Biochemist: The target is the biotin carboxyl carrier protein subunit of Bradyrhizobium acetyl-CoA carboxylase: MLMVETRIVAELSGRIISLSVGVGDKVGEGQEVAVVEAMKMEIPLASPVSGVVVGVFCQPDEMVSEGAPILSIKFASEEGSHDA

The starting antibody Fv has a heavy chain (HC) and a light chain (LC), each numbered sequentially: VH: EVQLQESGPSLVKPSQTLSLTCSVTGDSKSSGFGSWIRKFPGNKLEYMGYILPEDMTYYHPSLKSRISITRDTSKNQHYLQLSSVTTEDTATYYCANLDGIYWGEGTLVTVSA VL: DIVLTQSPATLSVTPGDSVSLSCRASQSIYDYLHWYQQKSHESPRLLIKYASLSLSGIPSRFSGSGSGTDFTLSINSVETEDFGMYFCQQGNNDPSTFGGGTKLEIK

In silico complex, binder last:
Amino acid sequence: MLMVETRIVAELSGRIISLSVGVGDKVGEGQEVAVVEAMKMEIPLASPVSGVVVGVFCQPDEMVSEGAPILSIKFASEEGSHDA
Amino acid sequence: EVQLQESGPSLVKPSQTLSLTCSVTGDSKSSGFGSWIRKFPGNKLEYMGYILPEDMTYYHPSLKSRISITRDTSKNQHYLQLSSVTTEDTATYYCANLDGIYWGEGTLVTVSA
Amino acid sequence: DIVLTQSPATLSVTPGDSVSLSCRASQSIYDYLHWYQQKSHESPRLLIKYASLSLSGIPSRFSGSGSGTDFTLSINSVETEDFGMYFCQQGNNDPSTFGGGTKLEIK
Repeated sequence: MLMVETRIVAELSGRIISLSVGVGDKVGEGQEVAVVEAMKMEIPLASPVSGVVVGVFCQPDEMVSEGAPILSIKFASEEGSHDA
Repeated sequence: EVQLQESGPSLVKPSQTLSLTCSVTGDSKSSGFGSWIRKFPGNKLEYMGYILPEDMTYYHPSLKSRISITRDTSKNQHYLQLSSVTTEDTATYYCANLDGIYWGEGTLVTVSA
Repeated sequence: DIVLTQSPATLSVTPGDSVSLSCRASQSIYDYLHWYQQKSHESPRLLIKYASLSLSGIPSRFSGSGSGTDFTLSINSVETEDFGMYFCQQGNNDPSTFGGGTKLEIK
């Protein structure tokens, strides 16, 4: 297996409401890892893969731009693809 | 604030095992997971490997037969062991957290008879 | 292993100059390219992650660009504290690899 990294990004500019995980935490596919407030809605962000959080790039209450990395996850991939 | 510090001997004889400790302190929930990087004379950096939860490790292929990275989460520490060292292993050794934001001060290890 | 080639090896500049440092990968690494600064007797300092993400506390004069195989670190109006070594690192494939560095020095 190849170990690869994927990122969870802000799909819209918004404010980080919460982060449920930190560097070193294991996460499952579909597990909520963050909540972003955008356009007056709370938008949960979920991990697309089972893996380990290897980077966190924002804090609660921080404003983030569309596309900004919020956290990164390292996972085993048969093909080496960054996408699940 | 998270702080990392390497510790261990600064001089190791050829054929011996180099053993270093990375200690993590601060307000982090750090679990003693992280990576080891070394800088050779001449400013060449090498990513040696890392350790993740459940003792999942990755080692640089050139070091795979000689390297071991382990951890003790109760002490917020992780460890590097590099066996059968030669003078070519002389370098400054750094530990860093997994995202590369926090690094230790580095420790120079000289391999000499 | 993915080879990162940094150029030039040395840049000699006067404070106030704007400069660009190049990093080229031997194959596509998408945007998994990170930039570090290392001054004498200090540990590496992460400046830019994922080609263009500026880290908290990094002066705005530092910016990164590029994707695929060609990447650039730009420093607008170099300050005296900016002199030192600059390294790129790829995180696309294990083993992670570093470029050979660019030395930024005062002219």

Where is the site?

Structural biologist: Mostly on the target's strands. HC faces target V23 to K26 and V52 to G55, while LC faces E5, R7, F57, P69 and H82. Both reach K74. All structures and binding outcomes here are computed, and none has been tested experimentally.

Biochemist: What does the first round, LC N93S in CDR-L3, do?

Structural biologist: It is predicted to leave binding essentially unchanged. Neither side chain keeps a steady contact with the target. The starting design remains the incumbent, the best so far, on which each new mutation is made.

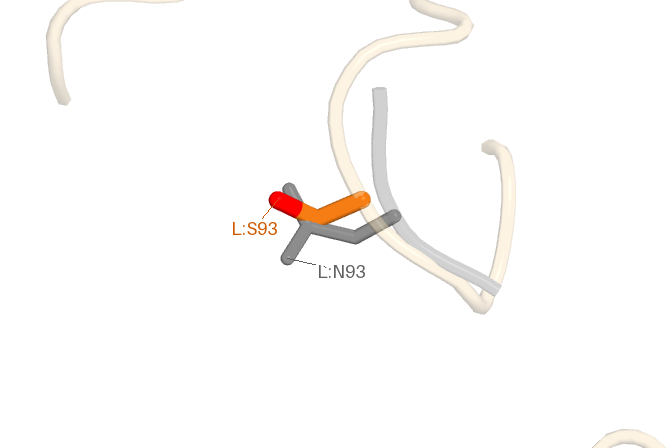
LC N93S has no target residue near enough to draw; close-ups show old side chains gray, new ones orange and target residues blue. Throughout, dashed lines are the polar contacts of just the one model drawn; only those that persist from model to model count as bonds in the text.

Biochemist: And LC Y32R, in CDR-L1?

Structural biologist: That is expected to reduce affinity, so tyrosine stays. It lies against target E5, R7 and H82, hydrogen bonding to the E5 backbone and to H82. Arginine gives this up and brings a positive charge near R7, probably causing repulsion.

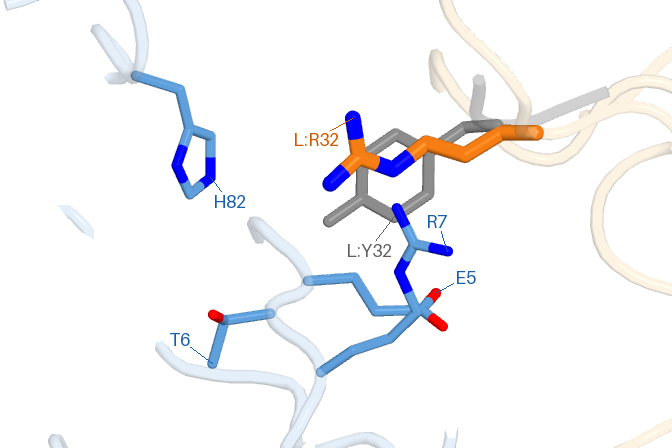
LC Y32R with target E5, T6, R7 and H82.

Biochemist: What about HC F33V, in CDR-H1?

Structural biologist: It is predicted to strengthen binding and becomes the incumbent. Phenylalanine only grazes target G24, whereas valine settles against it. Glycine leaves its backbone exposed, and a compact nonpolar group may fit there more easily than a ring.

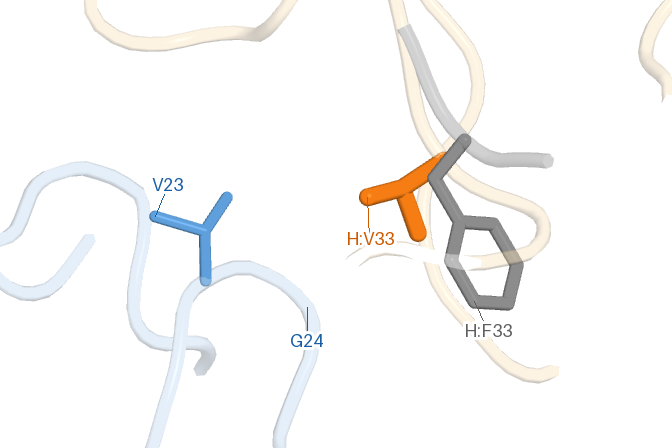
HC F33V with target V23 and G24.

Biochemist: HC E54D, in CDR-H2?

Structural biologist: Expected affinity hardly moves, and glutamate is retained. The shorter aspartate loses some packing against target K26 but preserves the salt bridge, so either acid seems adequate.

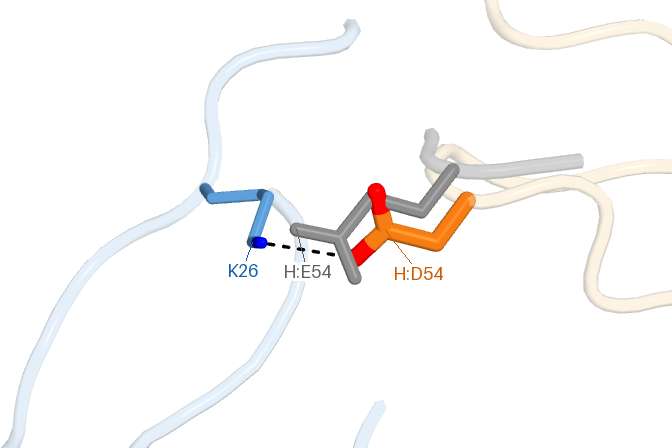
HC E54D with target K26.

Biochemist: How does HC L98M fare in CDR-H3?

Structural biologist: It is expected to enhance affinity and is carried forward. Leucine rests against target V54; methionine does too, and also reaches K74. Its flexible, unbranched side chain plausibly suits the hydrocarbon stretch of that lysine.

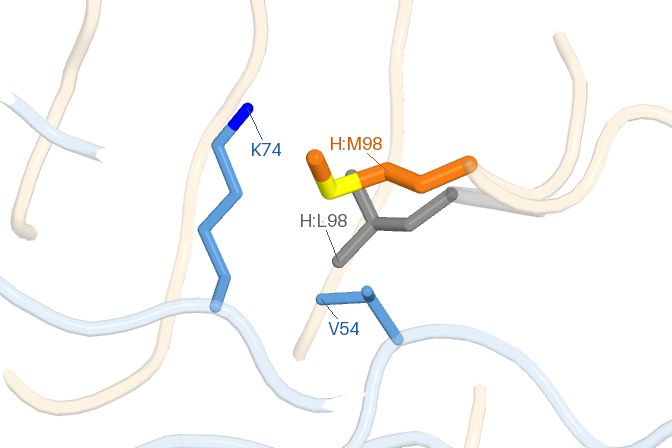
HC L98M with target V54 and K74.

Biochemist: What happens with LC L53F + L55M, in CDR-L2?

Structural biologist: The pair is predicted to strengthen binding, and both join the incumbent. LC L53 touches target F57 and P69, while phenylalanine covers A68 and P69. LC M55 brushes target F57, where leucine had no steady contact. Better nonpolar coverage may explain it, but neither mutation can be credited separately.

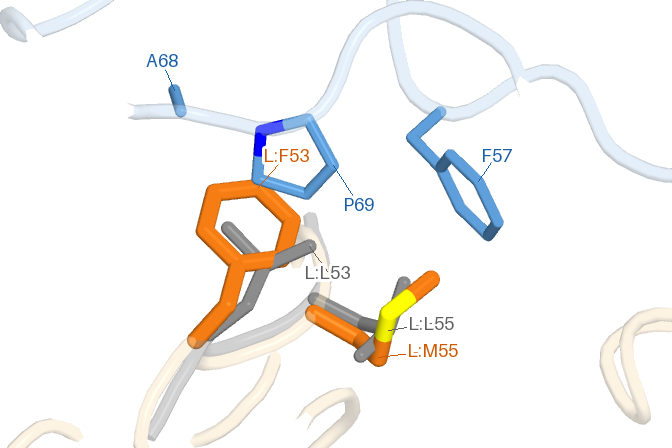
LC L53F + L55M with target F57, A68 and P69.

Biochemist: And HC Y50W, in CDR-H2?

Structural biologist: Predicted binding is about the same, so tyrosine stays. Tryptophan keeps the contact with target K74 and adds M3, while HC L52 also closes on K74. Extra contact evidently need not bring a gain.

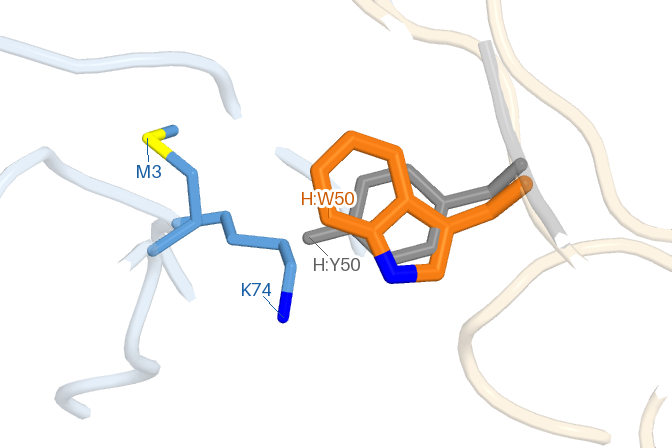
HC Y50W with target M3 and K74.

Biochemist: What of LC N92R + N93V, in CDR-L3?

Structural biologist: Together they are expected to reduce affinity and are dropped. Position 92 trades its hydrogen bond to target H82 for bonds to the E5 backbone and a salt bridge with D83. Valine skims target M3 and V4. Across the interface, HC contacts shift, with losses at target M3, D25 and K26. That rearrangement may outweigh the new bonds, though neither mutation is isolated.

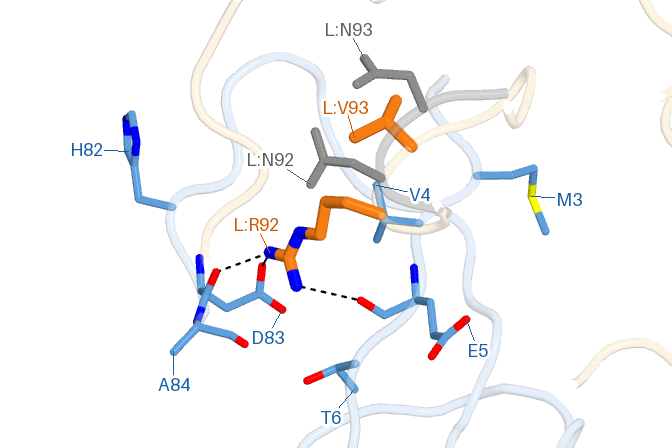
LC N92R + N93V with target M3, V4, E5, H82 and D83.

Biochemist: Suppose the pair is LC Y50Q + N92R, in CDR-L2 and CDR-L3?

Structural biologist: That is predicted to weaken binding greatly, and the incumbent stands. LC Y50 hydrogen bonds to target E5 and spans E5, R7, F57 and P69; glutamine keeps only P69. The arginine merely skims target V4 and E5, and both position 92 and LC Y32 lose hold of H82. Either mutation could contribute.

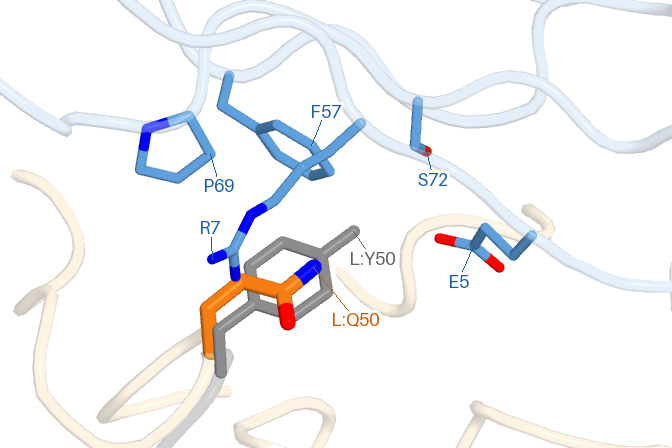
LC Y50Q with target E5, R7, F57, P69 and S72.

Biochemist: And LC Y50D alone?

Structural biologist: It is expected to reduce affinity sharply and is discarded. Aspartate forms a salt bridge with target R7 but abandons E5, F57 and P69, and LC Y32 loses hydrogen bonds to E5 and H82. A charge pair apparently cannot replace a ring that joins the polar and nonpolar parts of this surface.

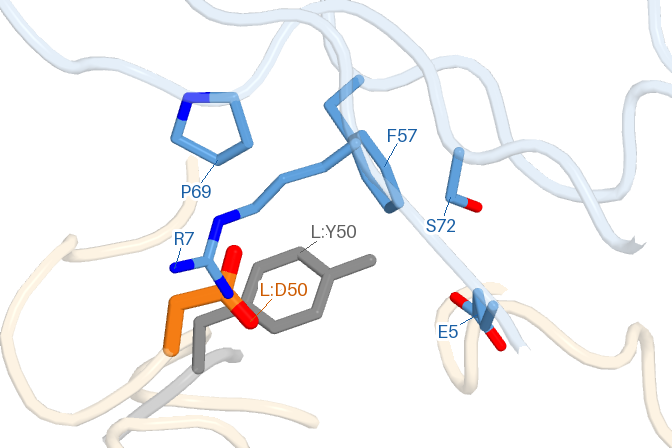
LC Y50D with target E5, R7, F57, P69 and S72.

Biochemist: What does LC Y32G do?

Structural biologist: Binding is predicted to weaken severely, so it is not kept. Glycine retains none of tyrosine's contacts with target E5, R7 and H82. LC Y50 also loses its packing against E5, and LC N92 its bond to H82, suggesting that the ring supports its neighbors.

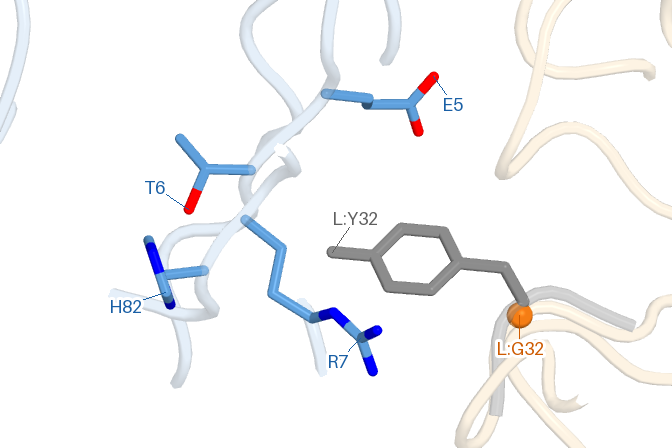
LC Y32G with target E5, T6, R7 and H82.

Biochemist: LC D94I, in CDR-L3?

Structural biologist: Expected affinity falls steeply, and aspartate stays. Its salt bridge with target K74 gives way to a glancing contact with M3, and LC Y32 loses its bond to H82. With HC Y50 and M98 flanking that lysine, its charge probably needs an acidic partner.

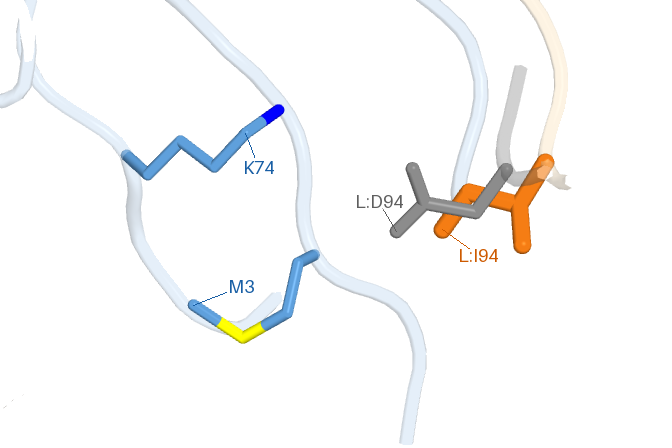
LC D94I with target M3 and K74.

Biochemist: How about HC L52T, in CDR-H2?

Structural biologist: It is predicted to weaken binding greatly and is set aside. Leucine only brushes target M3, V54 and K74, so losing those contacts hardly explains the size of the effect. HC P53 also slips from target K26, and LC Y32 from H82, so leucine may help position the binder.

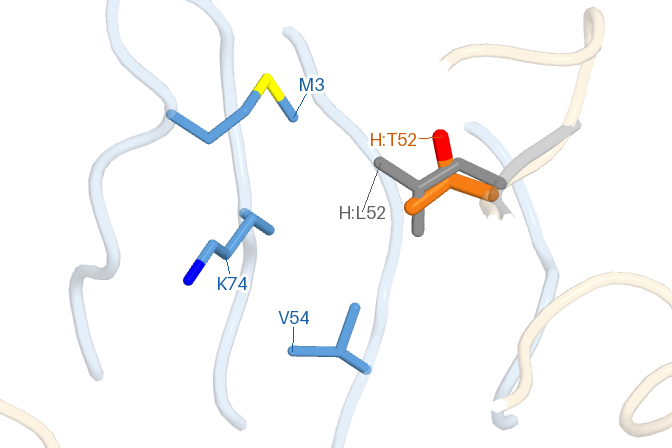
HC L52T with target M3, V54 and K74.

Biochemist: And LC Y32P?

Structural biologist: This is expected to reduce affinity heavily, leaving the incumbent in place. Like glycine, proline makes no steady target contact, and LC Y50 and N92 suffer the same losses. Since flexible and rigid replacements fare alike, the missing tyrosine is the likely cause.

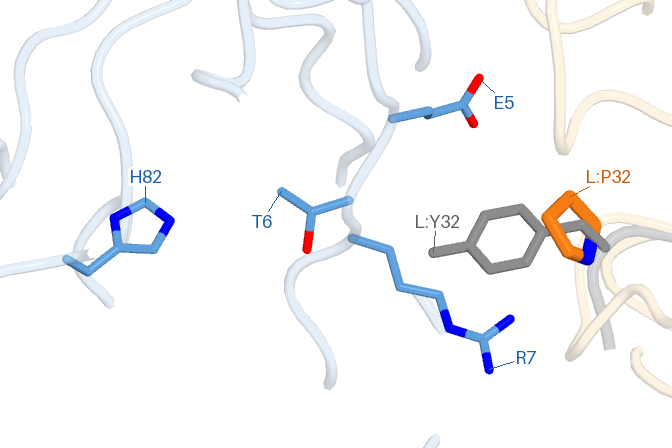
LC Y32P with target E5, T6, R7 and H82.

Biochemist: What about HC V33S?

Structural biologist: Serine is predicted to weaken binding, so valine remains. Snug contact with target G24 becomes a light touch on V23 and G24, while HC S30 leaves V23 and HC M98 leaves K74. The position seems to favor modest nonpolar bulk, between serine and phenylalanine in size.

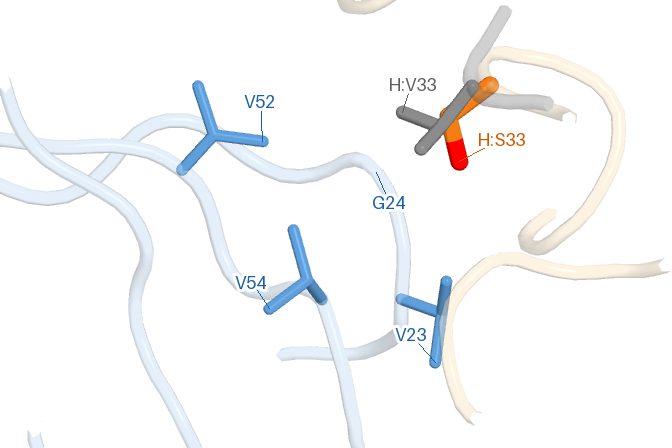
HC V33S with target V23, G24, V52 and V54.

Biochemist: HC K29S, in CDR-H1?

Structural biologist: Little change in affinity is expected, and lysine is kept. Its packing and salt bridge with target D25 are replaced by a hydrogen bond to the V23 backbone, which might compensate.

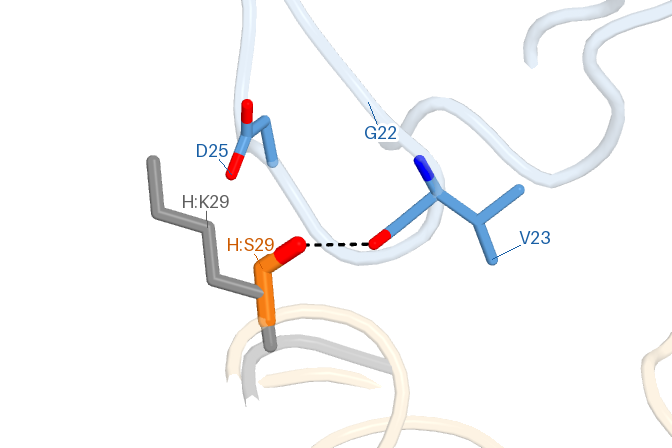
HC K29S with target G22, V23 and D25.

Biochemist: And HC K29L?

Structural biologist: Predicted binding again holds level, and the incumbent stands. Leucine only grazes target V23, with neither salt bridge nor hydrogen bond. That argues against compensation by serine: the bridge to D25 probably just contributes little.

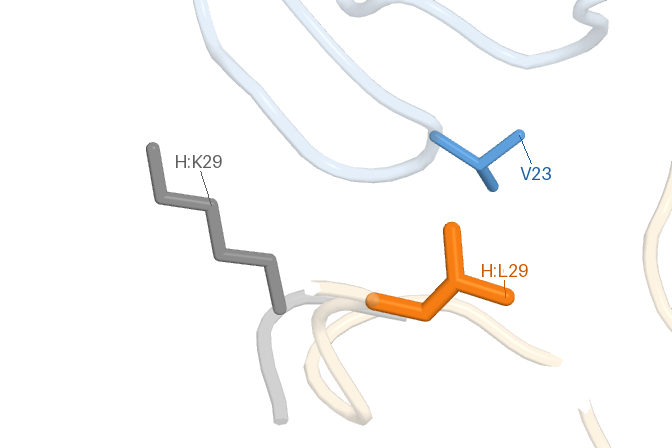
HC K29L with target V23, the old binder laid onto the new pose.

Biochemist: Which design is best overall?

Structural biologist: The one carrying HC F33V + L98M and LC L53F + L55M. It is predicted to bind far more strongly than the start, with a confidently modelled interface: VH: EVQLQESGPSLVKPSQTLSLTCSVTGDSKSSGVGSWIRKFPGNKLEYMGYILPEDMTYYHPSLKSRISITRDTSKNQHYLQLSSVTTEDTATYYCANMDGIYWGEGTLVTVSA VL: DIVLTQSPATLSVTPGDSVSLSCRASQSIYDYLHWYQQKSHESPRLLIKYASFSMSGIPSRFSGSGSGTDFTLSINSVETEDFGMYFCQQGNNDPSTFGGGTKLEIK

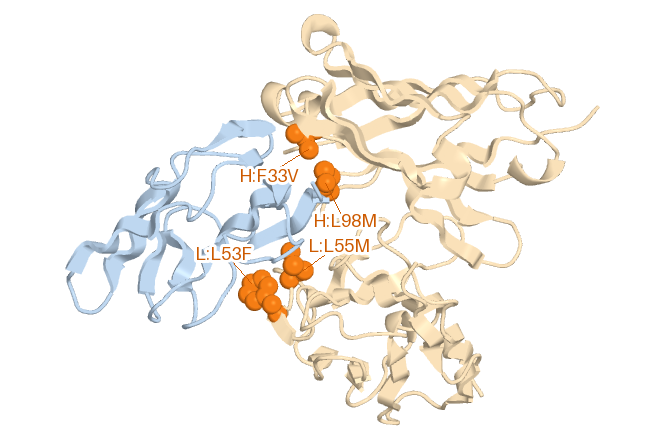
The whole final complex, with the target pale blue, the binder pale orange and side chains that differ from the start as orange spheres.

Biochemist: So what does this target want from a binder?

Structural biologist: The predictions favor tyrosines at LC 32 and 50, combining ring packing and hydrogen bonds across target E5, R7, F57, P69 and H82. They also favor aspartate at LC 94 for target K74, and leucine at HC 52 despite its sparse contacts.

The predicted gains come from nonpolar fit: valine at HC 33 against target G24, methionine at HC 98 across V54 and K74, and LC F53 with M55 near A68, P69 and F57. LC 93 and HC 29 appear tolerant, HC 54 accepts either acid, and HC 50 takes tyrosine or tryptophan.

The predictions argue against replacing either LC tyrosine, even to gain a salt bridge, placing positive charge beside target R7, removing the acid beside K74, or putting small polar residues at HC 33 or 52. Both pairs containing LC N92R also lower predicted affinity, so asparagine is the safer choice there.